Q: How does a nanobody grip a surface where greasy side chains lie among backbone groups that need hydrogen-bond partners? That is the problem at this site on penicillin-binding protein activator LpoB from Desulfurobacteriaceae.

The target sequence is: MKKLALAGLFVISMLSGCMTEVNKTPVIISENSSCAVMPFINYSETPLAGESAASIAFGVLKSKGYNVSKAFDSKEKDFDSLEIKNIERQLKTEGYTCVIGGYVNEWRYKTGIDGEPAVSVTIYVENLKTGNVISTLTVSGTSWGHKSIGVLYQELLNKEF

The starting nanobody is: QVQLVESGGALVQPGGSLRLSCAASGFSSFLSTISWYRQAPGKEREWVAAISVSTGVTSYEDSVKGRFTISRDDARNTVYLQMNSLKPEDTAVYYCARSVLLKGGGPDYWGQGTQVTVSS

A model of the two together, with the target as the first chain:
Amino acid sequence: MKKLALAGLFVISMLSGCMTEVNKTPVIISENSSCAVMPFINYSETPLAGESAASIAFGVLKSKGYNVSKAFDSKEKDFDSLEIKNIERQLKTEGYTCVIGGYVNEWRYKTGIDGEPAVSVTIYVENLKTGNVISTLTVSGTSWGHKSIGVLYQELLNKEF
Amino acid sequence: QVQLVESGGALVQPGGSLRLSCAASGFSSFLSTISWYRQAPGKEREWVAAISVSTGVTSYEDSVKGRFTISRDDARNTVYLQMNSLKPEDTAVYYCARSVLLKGGGPDYWGQGTQVTVSS
Repeated sequence: MKKLALAGLFVISMLSGCMTEVNKTPVIISENSSCAVMPFINYSETPLAGESAASIAFGVLKSKGYNVSKAFDSKEKDFDSLEIKNIERQLKTEGYTCVIGGYVNEWRYKTGIDGEPAVSVTIYVENLKTGNVISTLTVSGTSWGHKSIGVLYQELLNKEF
Repeated sequence: QVQLVESGGALVQPGGSLRLSCAASGFSSFLSTISWYRQAPGKEREWVAAISVSTGVTSYEDSVKGRFTISRDDARNTVYLQMNSLKPEDTAVYYCARSVLLKGGGPDYWGQGTQVTVSS
């Protein structure tokens, strides 16, 4: 059979009749996308919960092999929605094509109980070219008072990522 | 356990319509996409359409835009491909596939495929 060279000729599609045909990939997000994790907006009463939630989400995503970058430098600040919009615009001009943002809805220890942690965080992925939210997740939970908020939140994310 | 089971493939006449179903379960909705791919005889498997499981954002290959519609019924964990104005060149085995956005590598799970034949 002369034409195993057929198979060796980059004609894996030799039986299709087109040697230059390529598979298209989904365009919901490009595999070459630079996707950055932003600070999360903190709607809780706990100072700096937005940075804490974003940092933990980044760490879990990275540990699970997601291709993400960090777009904050661990500055101790709570960002409002206008500041987040400005960060998005700057990231777009720097060539990022998507962002991971979020909202901290609850981040506290319950009072009058053994300090039971309570957490609720919404995470989203936004395509900066289209403006579409292409993925979203909300995790919420409580636990016994010997567990920290950060550990509870990380456990909730690990179930989802 | 991720499960993807396609159904609905049939023989149809040109200009006809067909709806494919993909029962898709066993995975988190976060960053998950369900796609339809197709493979005609002698050709490479090619992407047709995709939907984000958590948000419903869709995307289509150019040759099917306006004719095919991908959708999801969250309650039934089922993704549909509505195919209208079918042409003979749409003849292929159609595969349901799951990918995880931001991990690269394309689909990590595939269904068994369902045959669609468009001919007189």

A: It has to supply both kinds of chemistry. CDR1 and CDR2 meet the target strand around Ser135, while CDR3 lies by the target loop carrying Tyr66. Numbering is sequential along each chain, without an antibody scheme. All structures and outcomes here are a model's predictions, plausible but untested by experiment. Each step is compared with the template, the best design so far.

Q: What does F30N do in CDR1?

A: The binder's Phe30 rests against target Ile123, Val125, Ser135, Thr136, Leu137 and Phe161. Asparagine is predicted to weaken binding. No reliable pose emerges, but a small amide is probably a poor match for this largely hydrophobic patch.

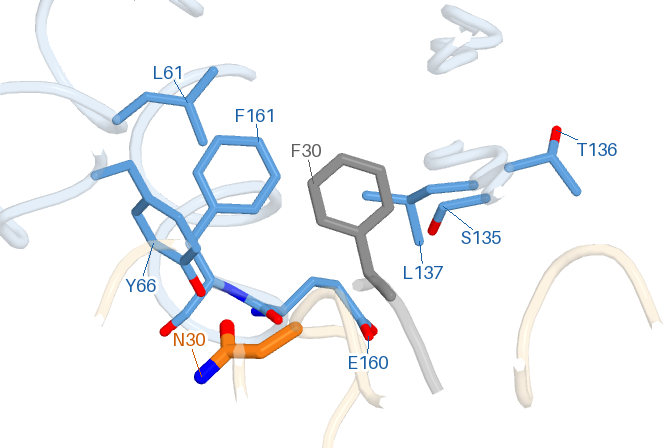
F30N laid onto the earlier pose near target Ser135, Leu137 and Phe161, with the old side chain gray, the new one orange and target residues blue. In every panel, a dashed line is a polar contact in that particular model; some don't hold up in repeat predictions, and the text doesn't count them.

Q: And V100L, in CDR3?

A: The binder's Val100 leans on target Tyr66. Leucine scores above the template and is carried forward. It only grazes that tyrosine, but binder Leu102 and Lys103 gain contacts with target Val125 and Gly65, respectively, while binder Leu31 leaves Val125. The benefit may come from how the loop settles.

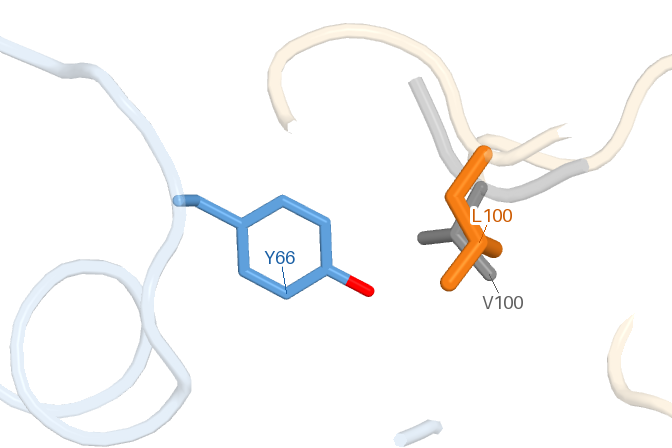
V100L beside target Tyr66.

Q: What about L100N at the same position?

A: The binder's Leu100 has just that light touch on target Tyr66. With asparagine, the design is far less likely to bind, by the model, and cannot be placed with confidence. Both valine and leucine fare better, suggesting that the position needs a nonpolar side chain.

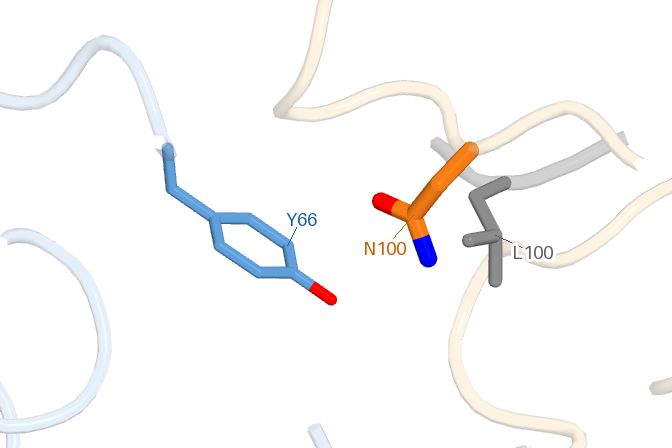
L100N beside target Tyr66.

Q: How does S52H/S59W fare in CDR2?

A: Binder Ser52 hydrogen-bonds to the backbone of target Ile134, and binder Ser59 brushes target Ile28. The pair is expected to reduce affinity. The new contacts are uncertain; either ring might crowd the interface, and this step cannot separate them.

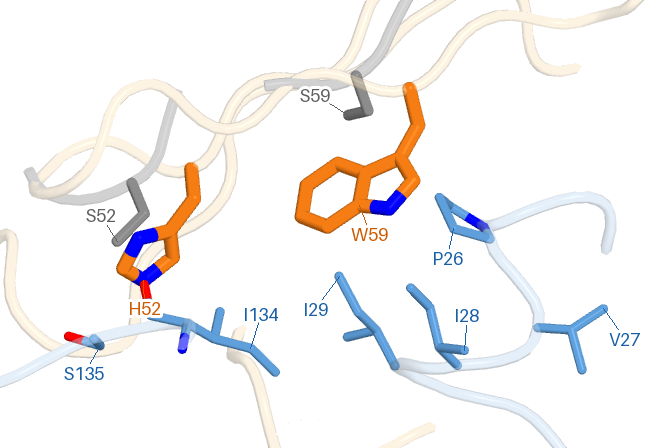
S52H/S59W near target Val27, Ile28, Ile134 and Ser135.

Q: What happens with T33V?

A: Thr33, in CDR1, makes only glancing contact with target Ile28. Valine is predicted to strengthen binding greatly, and it joins the template. It packs against target Ile29, while binder Thr55 shifts its hydrogen bond from the backbone of target Val133 to that of Ile134. Exchanging a hydroxyl for a methyl preserves the branched shape and probably suits the neighboring isoleucines better.

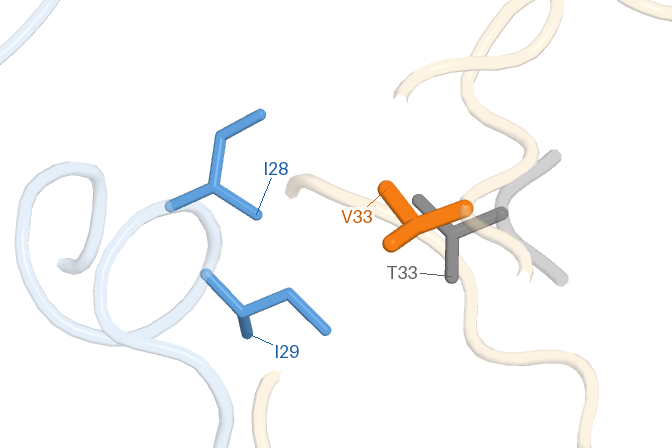
T33V next to target Ile28 and Ile29.

Q: And S52G/S54T?

A: In CDR2, Ser52 bonds to the backbone of target Ile134, while Ser54 hydrogen-bonds to target Ser135 and the Thr136 backbone. This variant scores far below the template and has no dependable pose. Glycine removes a hydroxyl and loosens the loop, while threonine adds a branch; either could upset the bonding along the strand.

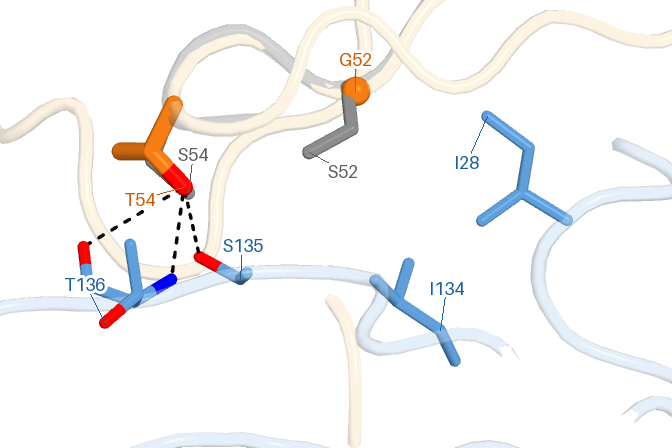
S52G/S54T along target Ile134, Ser135 and Thr136.

Q: What comes of S28G/T55S?

A: Ser28 in CDR1 hydrogen-bonds to target Glu160. Thr55 in CDR2 lies along target Val133 through Thr136 and bonds to the Ile134 backbone. Together the substitutions are expected to reduce affinity sharply. Gly28 has no stable contact, and Ser55 keeps the bond but packs only against Ile134. Binder Val33 and Leu102 lose packing too, so the cost may be spread across all three loops.

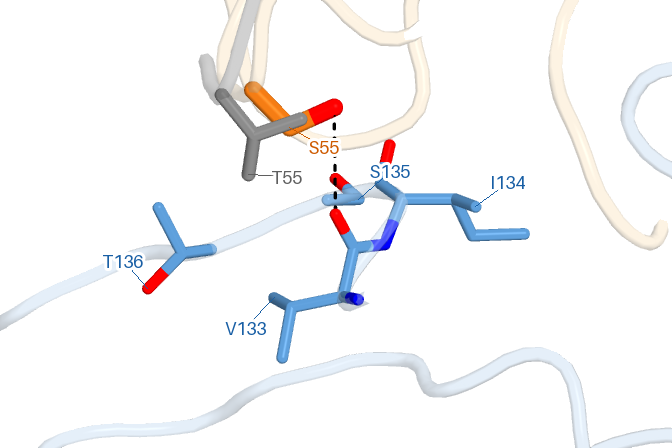
T55S beside target Val133 through Thr136.

Q: What does F30A do?

A: The binder's Phe30 covers target Val125, Ser135 through Leu137, and Phe161. Alanine leaves the design much less likely to bind, by the model. Its backbone bonds to target Ser135, but its packing shrinks to Leu137. Binder Leu31 reaches target Phe161, apparently without making up for the missing ring.

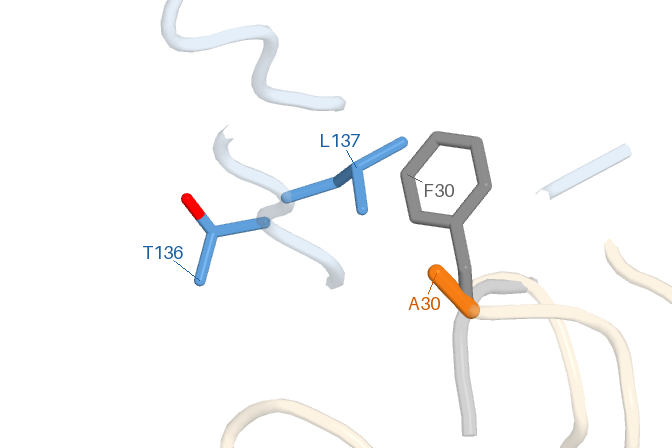
F30A near target Thr136 and Leu137, with the old binder laid onto the new pose.

Q: And next door, L31W?

A: Binder Leu31 touches target Tyr66, and its backbone hydrogen-bonds to target Ser135. Tryptophan is predicted to weaken binding severely. The model settles on no clear arrangement, perhaps because the indole is too bulky for this space.

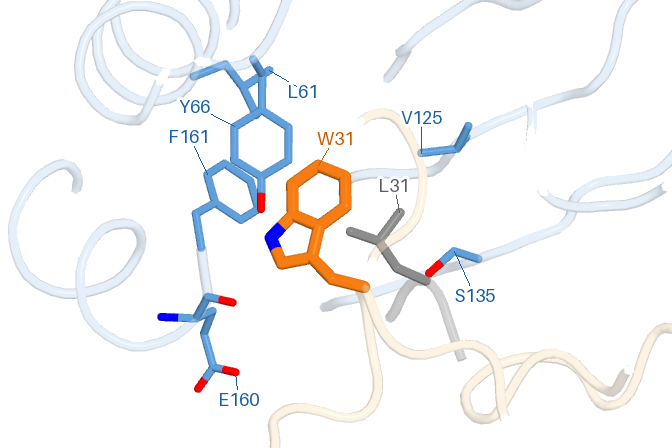
L31W among target Leu61, Tyr66, Ser135 and Phe161.

Q: How about F30Y/K103M?

A: Binder Phe30 occupies its hydrophobic patch, while Lys103 in CDR3 bonds to the backbone of target Lys64 and lies against Gly65 and Tyr66. The combination scores far below the template. Tyr30 gains a backbone bond to target Ser135 but packs only against Leu137. Met103 keeps the packing without the hydrogen bond, and binder Ser28 lets go of target Glu160. A hydroxyl that resists burial, the missing amine, or both could be responsible.

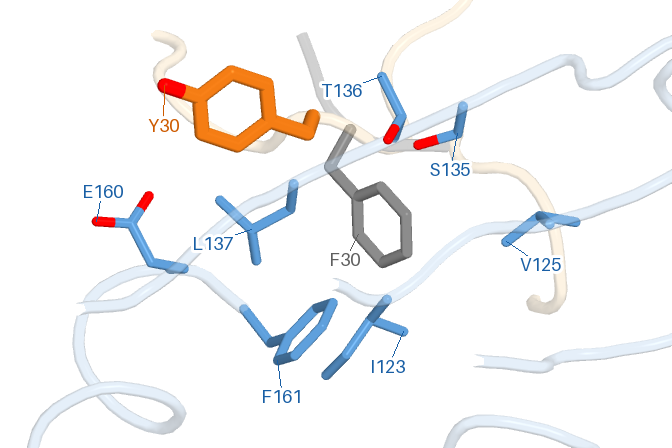
F30Y near target Val125, Leu137 and Phe161.

Q: What does L31F give?

A: The template's Leu31 still has its contact with target Tyr66 and its backbone bond to Ser135. Phenylalanine is expected to reduce affinity greatly. It reaches target Leu61, Tyr66 and Phe161, but the Ser135 bond passes to binder Phe30, and binder Ser28 loses a bond to target Glu160. As with tryptophan, a ring here may displace its neighbors, outweighing the extra packing.

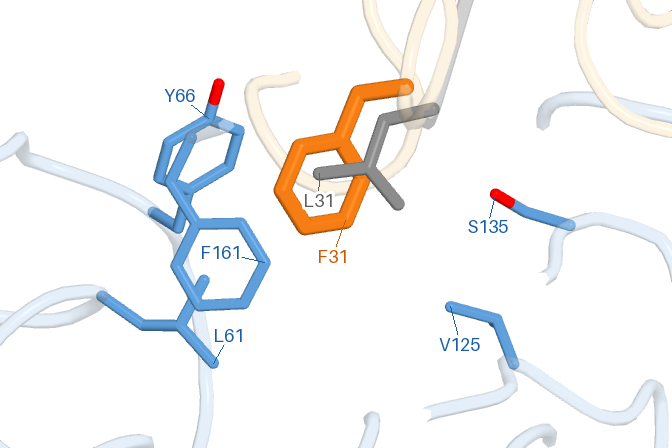
L31F among target Leu61, Tyr66 and Phe161.

Q: And S54G/L102I?

A: Binder Ser54 bonds to target Ser135 and Thr136. Leu102 in CDR3 nestles among target Cys35, Tyr66, Ile100 and Val125, pairing backbone to backbone with Asn67. By the model, this variant is far less likely to bind. Its placement is unresolved, so the lost hydroxyl and isoleucine's branch near the backbone both remain possible causes.

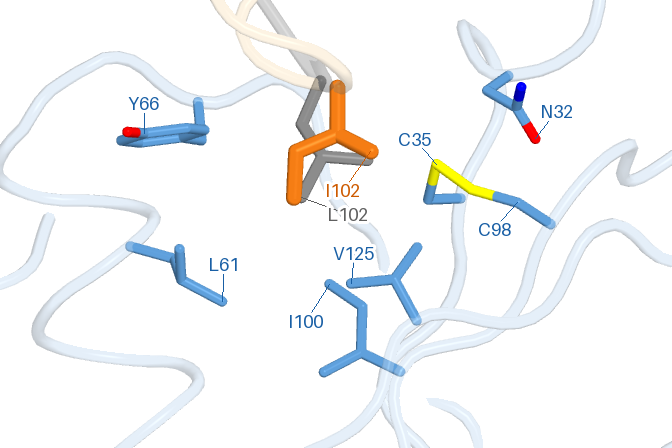
L102I among target Cys35, Tyr66, Ile100 and Val125.

Q: What about S28D/L102V?

A: Binder Ser28 bonds to target Glu160, and binder Leu102 sits in the cluster just described. These substitutions are predicted to weaken binding. Asp28 merely skims target Lys159 through Phe161, possibly repelled by Glu160. Val102 keeps leucine's packing partners but loses the backbone bond to target Asn67. Either change could account for the result.

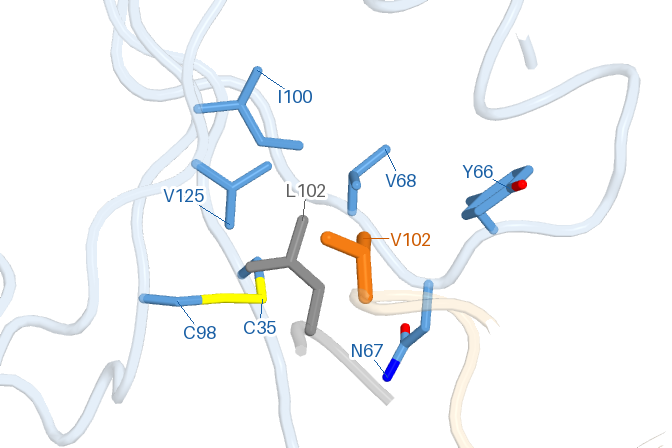
L102V near target Cys35, Tyr66, Asn67 and Val125.

Q: How does K103W fare?

A: The binder's Lys103 runs past target Gly65 and Tyr66 and bonds to the Lys64 backbone. Tryptophan scores far below the template, with no trustworthy pose. A rigid ring probably cannot stand in for a flexible chain tipped with a hydrogen-bond donor.

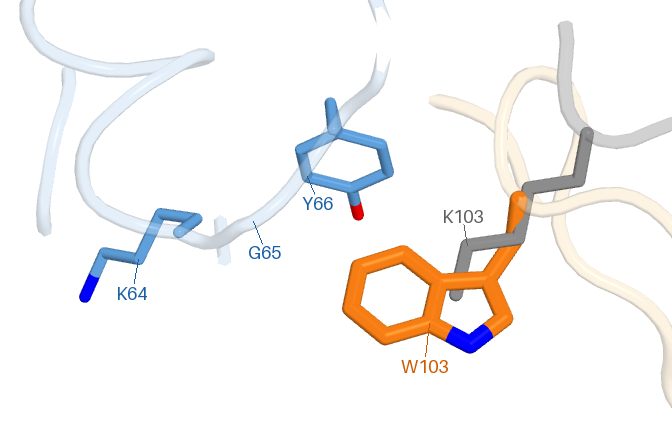
K103W beside target Lys64, Gly65 and Tyr66.

Q: And S54R?

A: Binder Ser54 sits close to the target strand, bonding to Ser135 and Thr136. Arginine is expected to reduce affinity steeply. Its contacts cannot be assigned reliably, but it is probably too long to reproduce serine's short-range bonds.

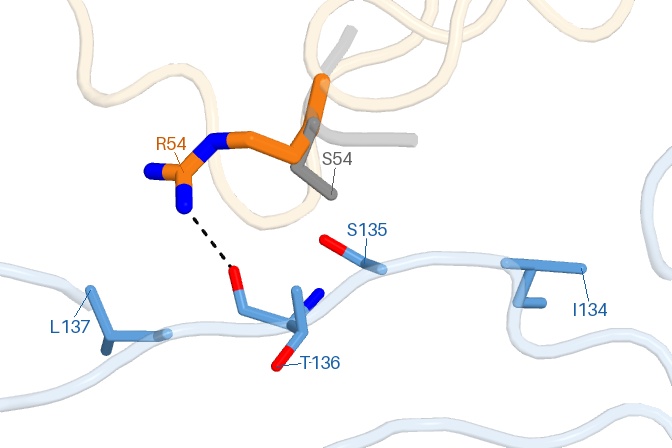
S54R along target Ile134 through Leu137.

Q: What happens with G106L?

A: Gly106, in CDR3, has no lasting contact with the target in this template. Leucine makes the design more likely to bind, by the model, and is kept. It finds no steady partner either, and binder Leu102 loses packing against target Ile100 and Val125. The contacts do not explain this gain.

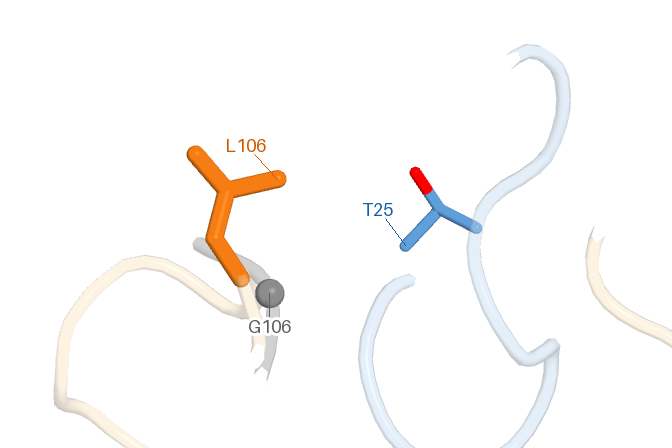
G106L with target Thr25.

Q: What does S28L/F30W do?

A: Binder Ser28 bonds to target Glu160, and binder Phe30 touches target Ile123, Val125, Ser135 through Leu137, and Phe161. The pair is predicted to strengthen binding and enters the template. Trp30 keeps those partners, adds Glu160 and takes over the backbone bond to Ser135 from binder Leu31. Leu28 makes no consistent contact, and binder Ser54 loses its Ser135 bond, but binder Phe27 and Ser29 now meet target Phe161. Broader packing may outweigh the lost bonds, though neither substitution can be credited alone.

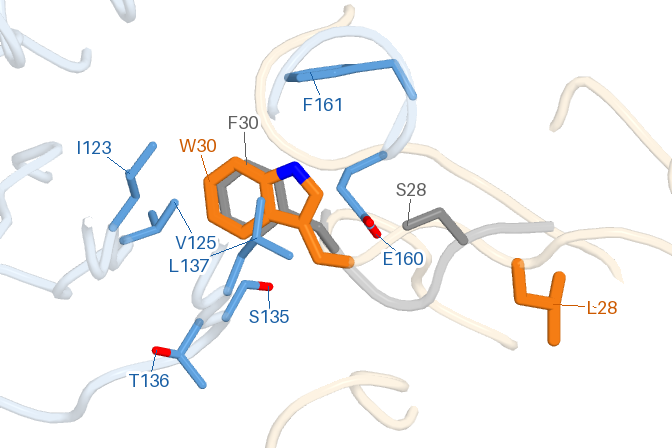
S28L/F30W near target Ile123, Leu137, Glu160 and Phe161.

Q: Which design comes out best overall?

A: The one carrying S28L/F30W/T33V/V100L/G106L, which scores far above the start and has a confidently predicted interface.

Its sequence is: QVQLVESGGALVQPGGSLRLSCAASGFLSWLSVISWYRQAPGKEREWVAAISVSTGVTSYEDSVKGRFTISRDDARNTVYLQMNSLKPEDTAVYYCARSLLLKGGLPDYWGQGTQVTVSS

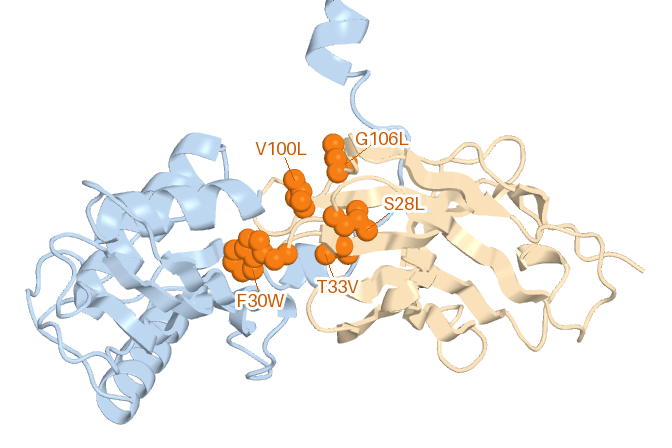
The whole final complex, with the target pale blue, the binder pale orange and side chains that differ from the start as orange spheres.

Q: So what does this target want from a binder?

A: The predictions favor fitted hydrophobic side chains beside small hydrogen-bonding ones. In CDR1, that means phenylalanine at 30, or tryptophan together with Leu28, for the patch around target Leu137 and Phe161. It also means leucine at 31, and valine at 33 against target Ile28 and Ile29. In CDR2, they favor Ser52, Ser54 and Thr55 bonding to the target strand from Ile134 to Thr136. In CDR3, they favor leucines at 100 and 102 around target Tyr66, Lys103 reaching the target backbone, and Leu106 for reasons that remain unclear. The evidence for binder positions 52, 55 and 102 comes only from paired substitutions. Framework Arg45 and Trp47 add backbone bonds to target Asn23, though no step varies them.

The predictions disfavor alanine or asparagine at binder position 30, asparagine at 100, aromatic rings at 31, arginine at 54 and tryptophan at 103. Extra bulk appears to pay only where it fits and leaves the binder hydrogen-bonded to the target strand.